# Nanobody interface with a Uma2 family endonuclease

Target, a Uma2 family endonuclease from Cyanophyceae (possibly a single domain): MVNTAIQRLTFEEYLTYDDGTDHHYELVDGCPVLMNPPTIEHFLITKFLEQGLDAEIRRLSLPWLTFREAGVRTGFSKSRLTDLCIVTKEQAKELLGQSAVFQTAPLLIVEVVSPDSIKSLSEKPQWTKLKSRLRKFSDRL

Starting nanobody (VHH): QVQLQESGGGLVQAGGSLRLSCAVSGIIVSFINMYWYRQAPGKQRELVAIILTNGDTLYADSAKGRFTISRDNTKNTVYLQMDNLKPEDTAVYYCNAGFSKRAYWGQGTQVTVSS

This is the structural model for those sequences.
């Protein structure tokens, strides 16, 4: 008999996974992986970026929303927690009636790794304009 | 620890109104996206309304125009105002603080709408 202390979760099981704690998990090849809580500096940087992104989205009248700490499905049995992402209003509506984990790629994913840097992923042309504005905010810190 | 406590459910006639409350401790409600879900008997739990950190809101089509999500930062409480209720709105309603903890549910509050 193979003793497996941790069984793999389907994505659907992950969406309802609850071990009775306040811990946050990613799904890596079916395994829930514990995420470290953010530091106060990380939280404040993320908040600053969110406010800047919201301001630019509003200024450009784009039908986009920012989501803090959203889950994003990246494979059949894979889900990542993002620091911040930008989605369309239509993608956000797809969450309605189900869990708050995006099953399609966001327009932009932002990962905060240091006070003066941003990692992002985007396949949309408007992302370049927002990224340039983010660089300007980061430079002013 | 983050804790969520729903209240304000009950029995109401169709066309009536209820205001649900979600008292939150352990996190400031304006710092995180907040969600209302509902689950009718024999159905999957569905996301009904979202309030984002910046105050923007989103609603399921079934709730749009009738439900309003809001928050009171002084009381650290999120609300769901439900107007023009229909029998189809009968469900247990849950609030959720929203990232990977969407699977963390309180007891919920029962809403029953009679015809």
């Amino acid at each position: 008999m193979v003793n497996t202390a941790i069984q793999r979760l389907t994505f659907e099981e992950y969406l309802t996974y609850d071990d009775g704690t306040d811990h946050h998990y990613e799904l890596v090849d079916g395994c829930p992986v514990l995420m470290n809580p953010p530091t106060i500096e990380h939280f404040l940087i993320t908040k600053f970026l969110e406010q800047g992104l919201d301001a630019e989205i509003r200024r450009l009248s784009l039908p986009w929303l920012t989501f803090r700490e959203a889950g994003v499905r990246t494979g059949f049995s894979k889900s990542r927690l993002t620091d911040l992402c930008i989605v369309t209003k239509e993608q956000a509506k797809e969450l309605l009636g189900q869990s708050a984990v995006f099953q399609t790629a966001p327009l932009l994913i932002v990962e905060v790794v240091s006070p003066d840097s941003i990692k992002s992923l985007s396949e949309k042309p408007q992302w370049t304009k927002l990224k340039s504005r983010l660089r300007k905010f980061s430079d002013r810190l | 620890q983050v804790q969520l406590q729903e209240s304000g459910g009950g029995l109401v006639q169709a066309g009536g109104s209820l205001r649900l409350s979600c008292a939150v401790s352990g996190i400031i409600v304006s710092f995180i996206n907040m969600y209302w879900y509902r689950q009718a008997p024999g159905k999957q739990r569905e996301l009904v309304a979202i309030i984002l950190t910046n105050g923007d809101t989103l609603y399921a089509d079934s709730a749009k125009g009738r439900f309003t999500i809001s928050r009171d930062n002084t009381k650290n409480t999120v609300y769901l105002q439900m107007d023009n209720l229909k029998p189809e709105d009968t469900a247990v309603y849950y609030c959720n603080a929203g990232f990977s903890k969407r699977a963390y549910w309180g007891q919920g509050t029962q809403v029953t709408v009679s015809s």

Residues are numbered sequentially along each chain, not by an antibody scheme. All structures and binding outcomes here come from computed models of the complex, not from measurement.

The site includes a helical face of the target (F43, K47, E50, D54), a strand (L65 to R68) and loops around H24, P38 and G97. At the start, the binder's CDR1 touches target F43, CDR2 lies against the strand and helix, and CDR3 reaches H24 and E69. Its framework meets target L95 to G97.

## CDR3 and the target's H24 loop

The first mutant is G98K, at a binder glycine with no steady target contact. It is predicted to strengthen binding greatly and becomes the best design so far. The lysine lies against target H24 and the pose shifts: binder F31 reaches target K47, binder Y35 meets target F67, and binder L47 forms a backbone hydrogen bond with target Q98. Replacing a flexible glycine may help settle CDR3, so the gain could owe as much to the new pose as to the lysine's own contact.

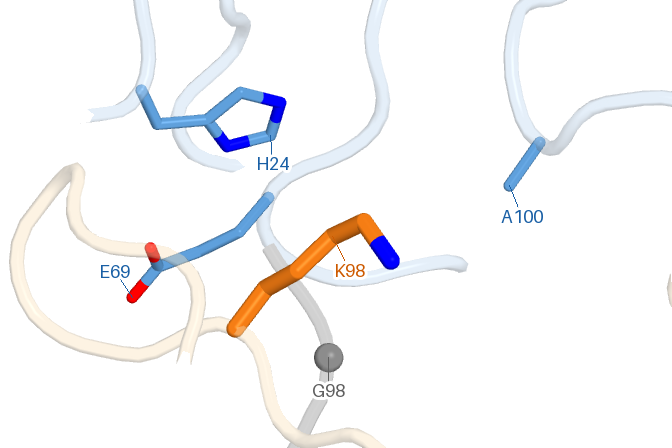
G98K near target H24, E69 and A100, with the old binder laid onto the new pose; the old side chain is gray, the new one orange and the target's residues blue. Dashes in these pictures mark polar contacts in a single prediction; a bond that most other predictions lack is treated as absent in the text.

A103P changes a binder alanine that touches target H24 and makes a backbone hydrogen bond with target D22. The variant shows poorer predicted binding and is dropped. Proline still touches H24, but it has no amide hydrogen to donate, and the D22 bond disappears. Binder K101 gains a bond to H24 but leaves target M35, while binder R102 leaves target D22 and H23. This stretch probably needs an ordinary backbone.

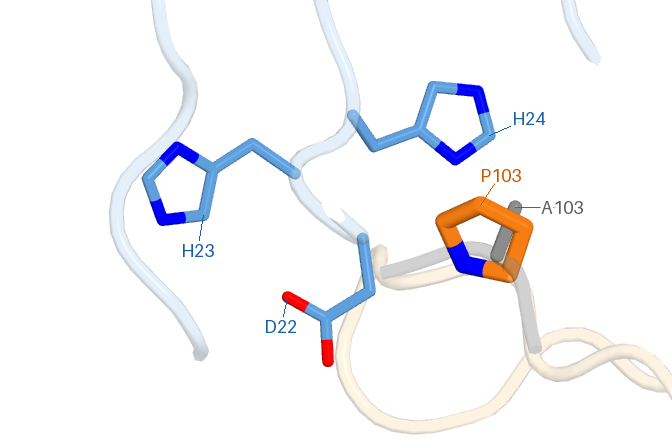
A103P with target D22, H23 and H24.

## Aromatic and polar side chains in CDR1 and CDR3

Y35F removes the hydroxyl from a binder tyrosine that rests on target F67. Incorporating it is expected to reduce affinity, so tyrosine stays. The ring keeps its contact, yet binder L47, K101 and R102 lose hydrogen bonds to the target backbone. The hydroxyl has no evident target partner, so its effect may be indirect.

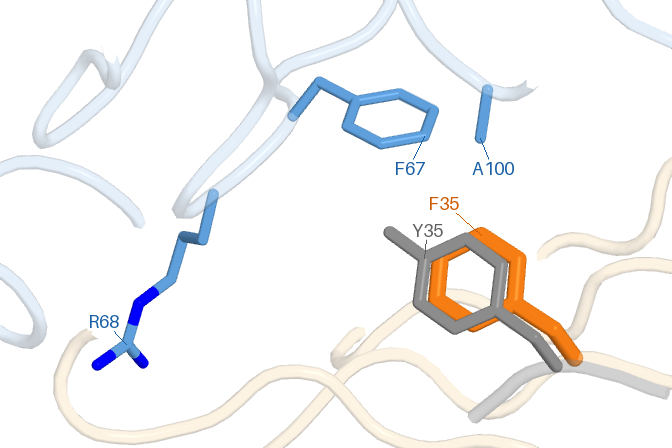
Y35F beside target F67, R68 and A100.

R102L replaces a binder arginine that lies along target D22, H23 and P37 and hydrogen-bonds to the backbone of target M35. The predicted outcome is a loss of affinity, and the edit is not kept. Leucine holds on to D22 and H23 only. It is shorter and has no side-chain donor for the M35 bond, which likely explains the loss.

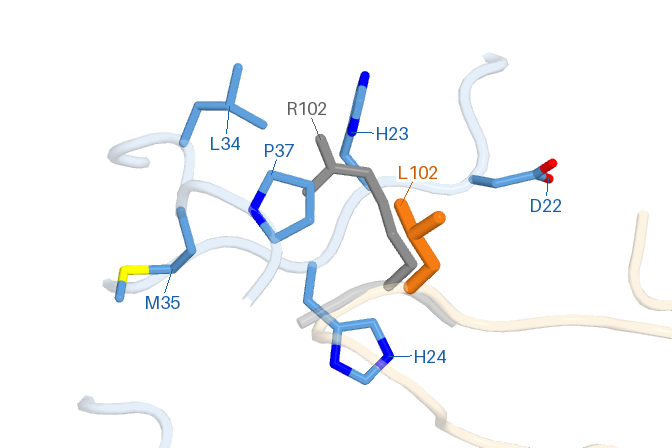
R102L among target D22, H23, M35 and P37.

F31H alters a binder residue whose ring touches target F43 and K47 and whose backbone bonds to target R68. In the models it appears to be roughly neutral, and F31 remains. Histidine keeps both ring contacts and hydrogen-bonds to K47, while the R68 bond is no longer seen. The exchange may simply even out.

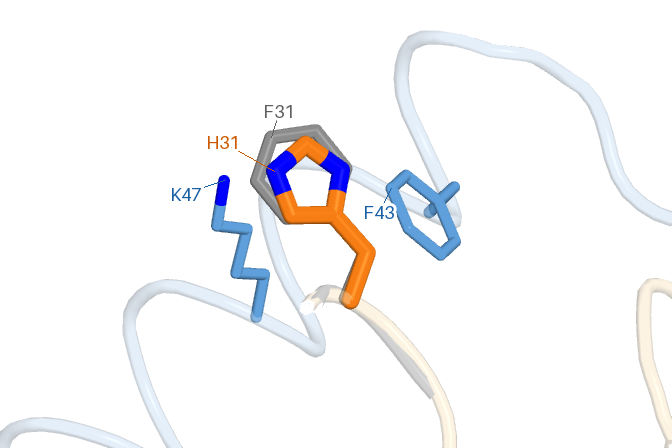
F31H next to target F43 and K47.

F99L changes a binder phenylalanine that, in the shifted pose, sits against target F43. It is predicted to weaken binding sharply and is set aside. Leucine still reaches F43, and binder L58 picks up target A92, but binder R102 loses target D22, H23 and M35. A broad, flat ring probably seats CDR3 against F43 better than a branched aliphatic group does.

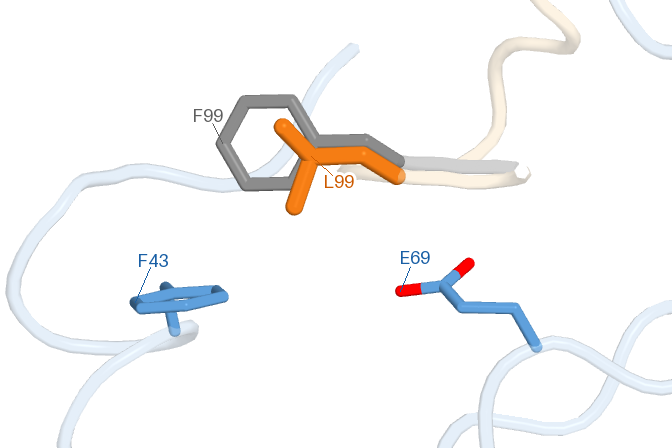
F99L with target F43 and E69.

N33D puts a negative charge on a binder residue that only grazes target F67 and R68. This variant shows better predicted binding, and G98K+N33D becomes the best design so far. The aspartate lies against R68 and hydrogen-bonds to its backbone. Binder T53, D56 and K98 gain contacts with target R68, L65 and E69 respectively, although binder Y35 leaves F67. Closer anchoring to the strand seems to outweigh any repulsion from nearby target E50.

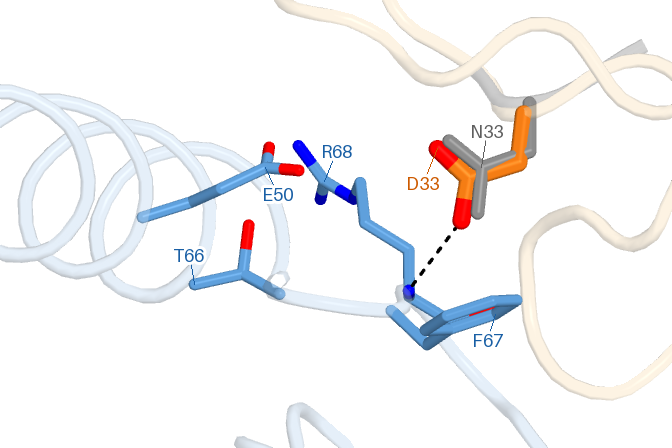
N33D near target E50, F67 and R68.

## The middle of CDR3

S100Y enlarges a binder serine that touches target P38 and bonds to target E69 through its backbone. The edit is expected to reduce affinity substantially and is dropped. Tyrosine keeps both contacts and adds target T39 and H42, but binder A103 leaves target H24 and binder Y104 leaves target D22. Accommodating the rigid ring may pull the far end of CDR3 off the target.

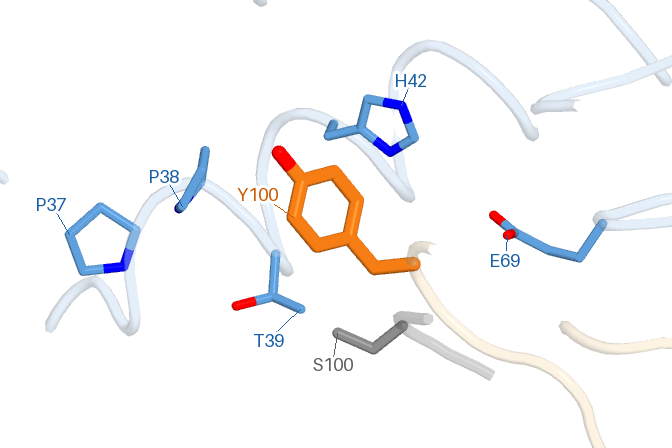
S100Y beside target P38, T39, H42 and E69.

R102L is next tried on G98K+N33D, where the binder arginine adds a salt bridge with target D22 to its earlier contacts. The predicted outcome is a large loss of affinity, so arginine stays. Leucine again touches only target D22 and H23, and binder L47, T53 and Y104 lose contacts too. The salt bridge, which leucine cannot make, may be why the edit costs more in this background.

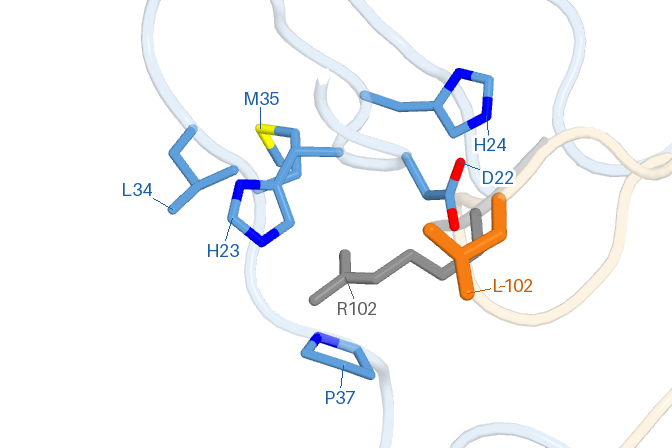
R102L with target D22, H23, L34, M35 and P37.

K101G removes a binder side chain that lies against target M35 and P38, hydrogen-bonds to the backbone of target T82 and forms a salt bridge with target D83. In the models it appears to compromise binding severely, and it is discarded. Glycine retains only the backbone bonds to target H24 and E69, and binder L47, T53 and Y104 again lose contacts. The lysine probably acts as an anchor, using its hydrocarbon stem for packing and its charged tip for polar partners.

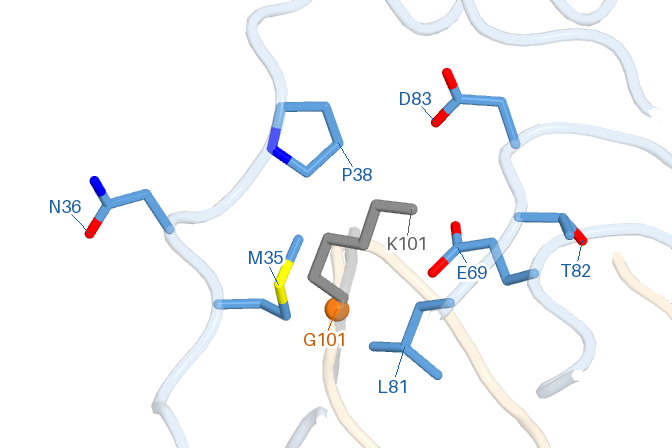
K101G among target M35, P38, E69, T82 and D83.

F99M offers a flexible side chain in place of the binder ring that rests on target F43. It is predicted to weaken binding greatly, and F99 is retained. Methionine still touches F43 and binder F31 gains a backbone bond to target R68, so the contacts alone do not explain the drop. Together with F99L, the result suggests that aromatic shape matters here beyond hydrophobicity.

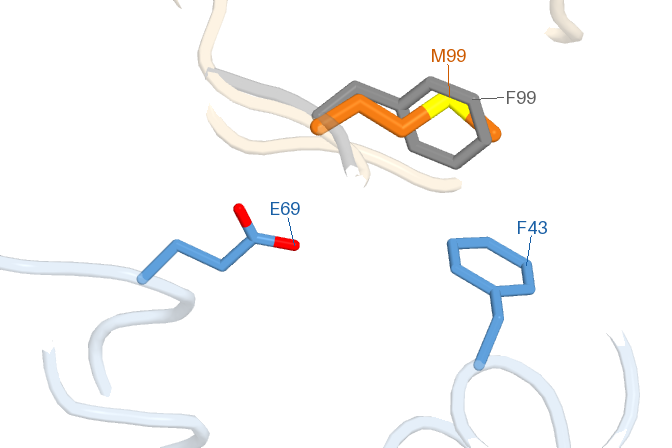
F99M near target F43 and E69.

S100L returns to the binder serine that contacts target P38 and E69. The variant shows better predicted binding, making G98K+N33D+S100L the best design so far. Leucine preserves those contacts and also reaches target F43, although binder K101 gives up its H24 backbone bond and its M35 contact. Leucine likely covers the nonpolar surface between P38 and F43 without the rigid bulk of tyrosine.

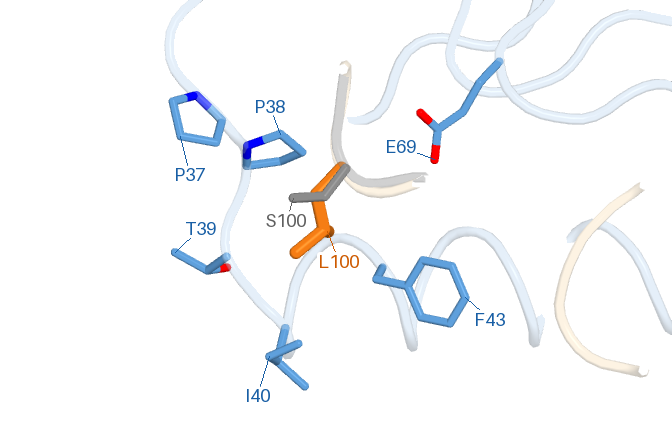
S100L with target P38, I40, F43 and E69.

## CDR2 and the target's helical face

N54S shortens a binder asparagine that rests against target D54. Incorporating it is expected to leave affinity about the same, and it is not carried forward. Serine makes only glancing contact with target D54 and R58, which suggests that the asparagine's contact contributes little.

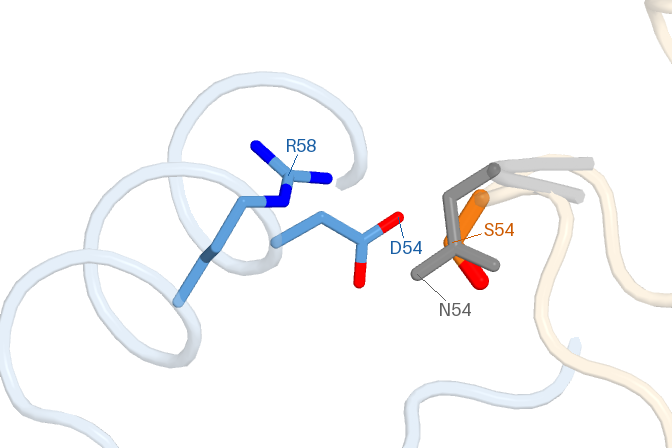
N54S near target D54 and R58.

L100H swaps the binder leucine on target P38 and F43 for a polar ring. The predicted outcome is a large loss of affinity, so leucine stays. Histidine touches the same residues and keeps the backbone bond to target E69. Binder K101 gains target H24 and P37, but binder F31 loses F43, and binder Y35 and L47 lose target A100. As with tyrosine, a stiff ring here seems to disturb contacts elsewhere.

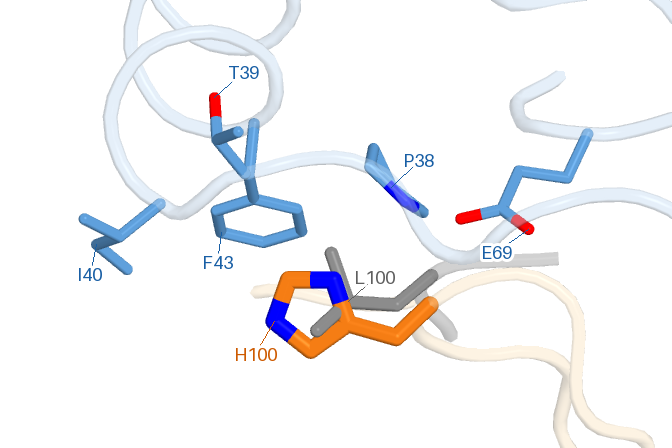
L100H beside target P38, I40, F43 and E69.

F31D puts an acid in place of the binder ring on target F43 and K47. In the models it appears to be about neutral, and F31 is kept. Aspartate touches both residues, retains the backbone bond to target R68 and forms a salt bridge with K47, while binder T53 loses R68. As with F31H, a polar link to K47 may just offset what the phenyl ring provides.

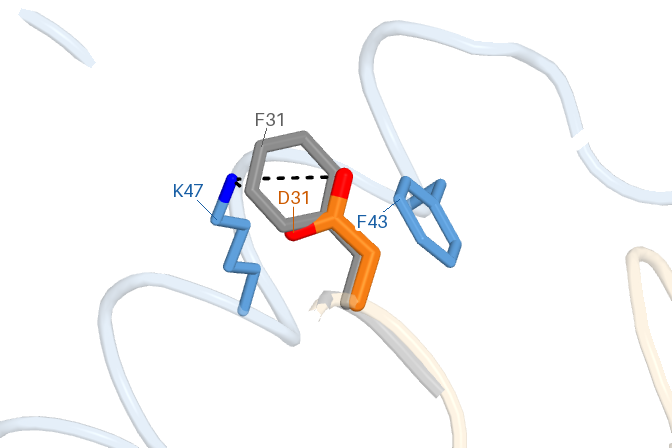
F31D with target F43 and K47.

L100R places a long, charged side chain where the binder leucine meets target P38 and F43. It is predicted to leave binding essentially unchanged and is not adopted. Arginine keeps these contacts, adds target I40 and hydrogen-bonds to the P38 backbone, while binder T53 loses target R68. Its flexible stem can probably stand in for leucine in a way the rings cannot.

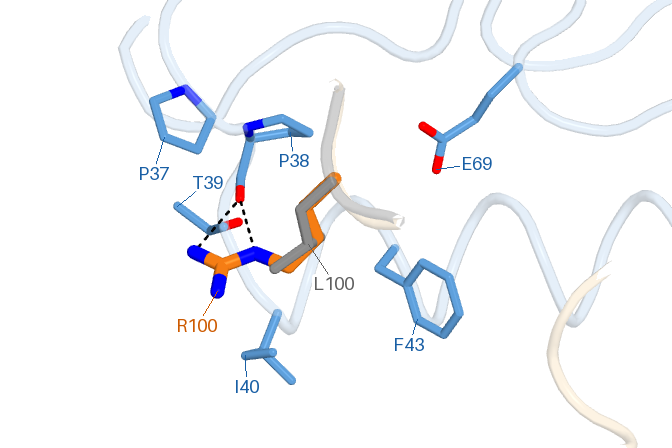
L100R among target P38, T39, I40 and F43.

L52F enlarges a binder leucine that sits on target L65 and F67. The variant shows much poorer predicted binding and is dropped. Phenylalanine touches the same residues, and binder D56 gains a salt bridge with target R58 while binder L58 reaches target A92 and L96. However, binder D33 loses its hold on target R68, and binder Y35 leaves target A100. The larger ring may wedge CDR1 away from the strand.

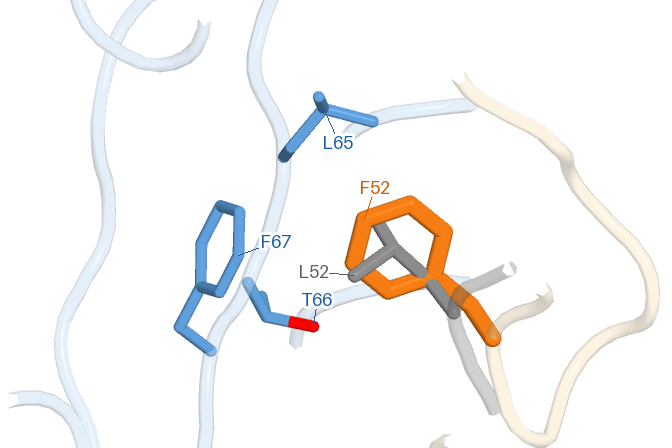
L52F against target L65, T66 and F67.

## What the target wants from a binder

The best design overall is G98K+N33D+S100L, with a confidently modelled interface and far better predicted binding than the start.

Final sequence: QVQLQESGGGLVQAGGSLRLSCAVSGIIVSFIDMYWYRQAPGKQRELVAIILTNGDTLYADSAKGRFTISRDNTKNTVYLQMDNLKPEDTAVYYCNAKFLKRAYWGQGTQVTVSS

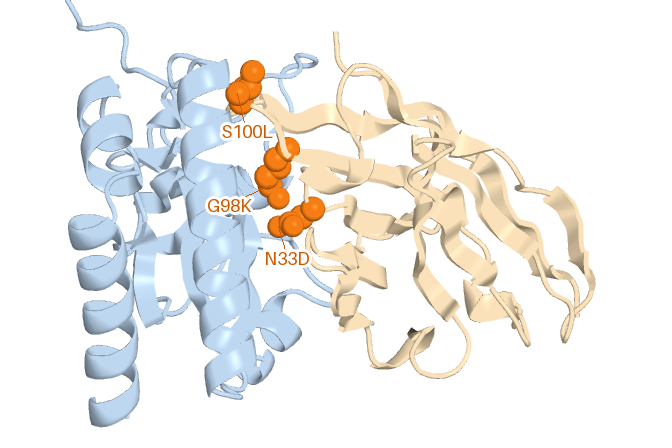
The whole final complex, with the target pale blue, the binder pale orange and the side chains that differ from the start as orange spheres.

The predictions favor a binder that leans heavily on CDR3. They prefer lysine to glycine at 98, beside target H24, and an aromatic F99 against target F43. Binder position 100 suits a non-aromatic side chain, leucine or arginine, long enough to span target P38 and F43. Binder K101 and R102 supply long, basic side chains that reach the target backbone near its acidic D83 and D22, and A103 keeps a backbone bond to D22.

Outside CDR3, the models favor binder D33 at the backbone of target R68, tyrosine at 35, and leucine at 52 on target L65 and F67. Binder positions 31 and 54 tolerate the replacements tried, even when these add a hydrogen bond or salt bridge. Framework contacts around target L95 to A100 complete the interface but remain untested.

The predictions argue against aliphatic replacements at binder position 99, rings at 100 or 52, proline at 103, and removing the hydroxyl at 35 or the basic side chains at 101 and 102. A new local contact is no guarantee of a predicted gain, especially when the rest of the binder loses contacts to make room for it.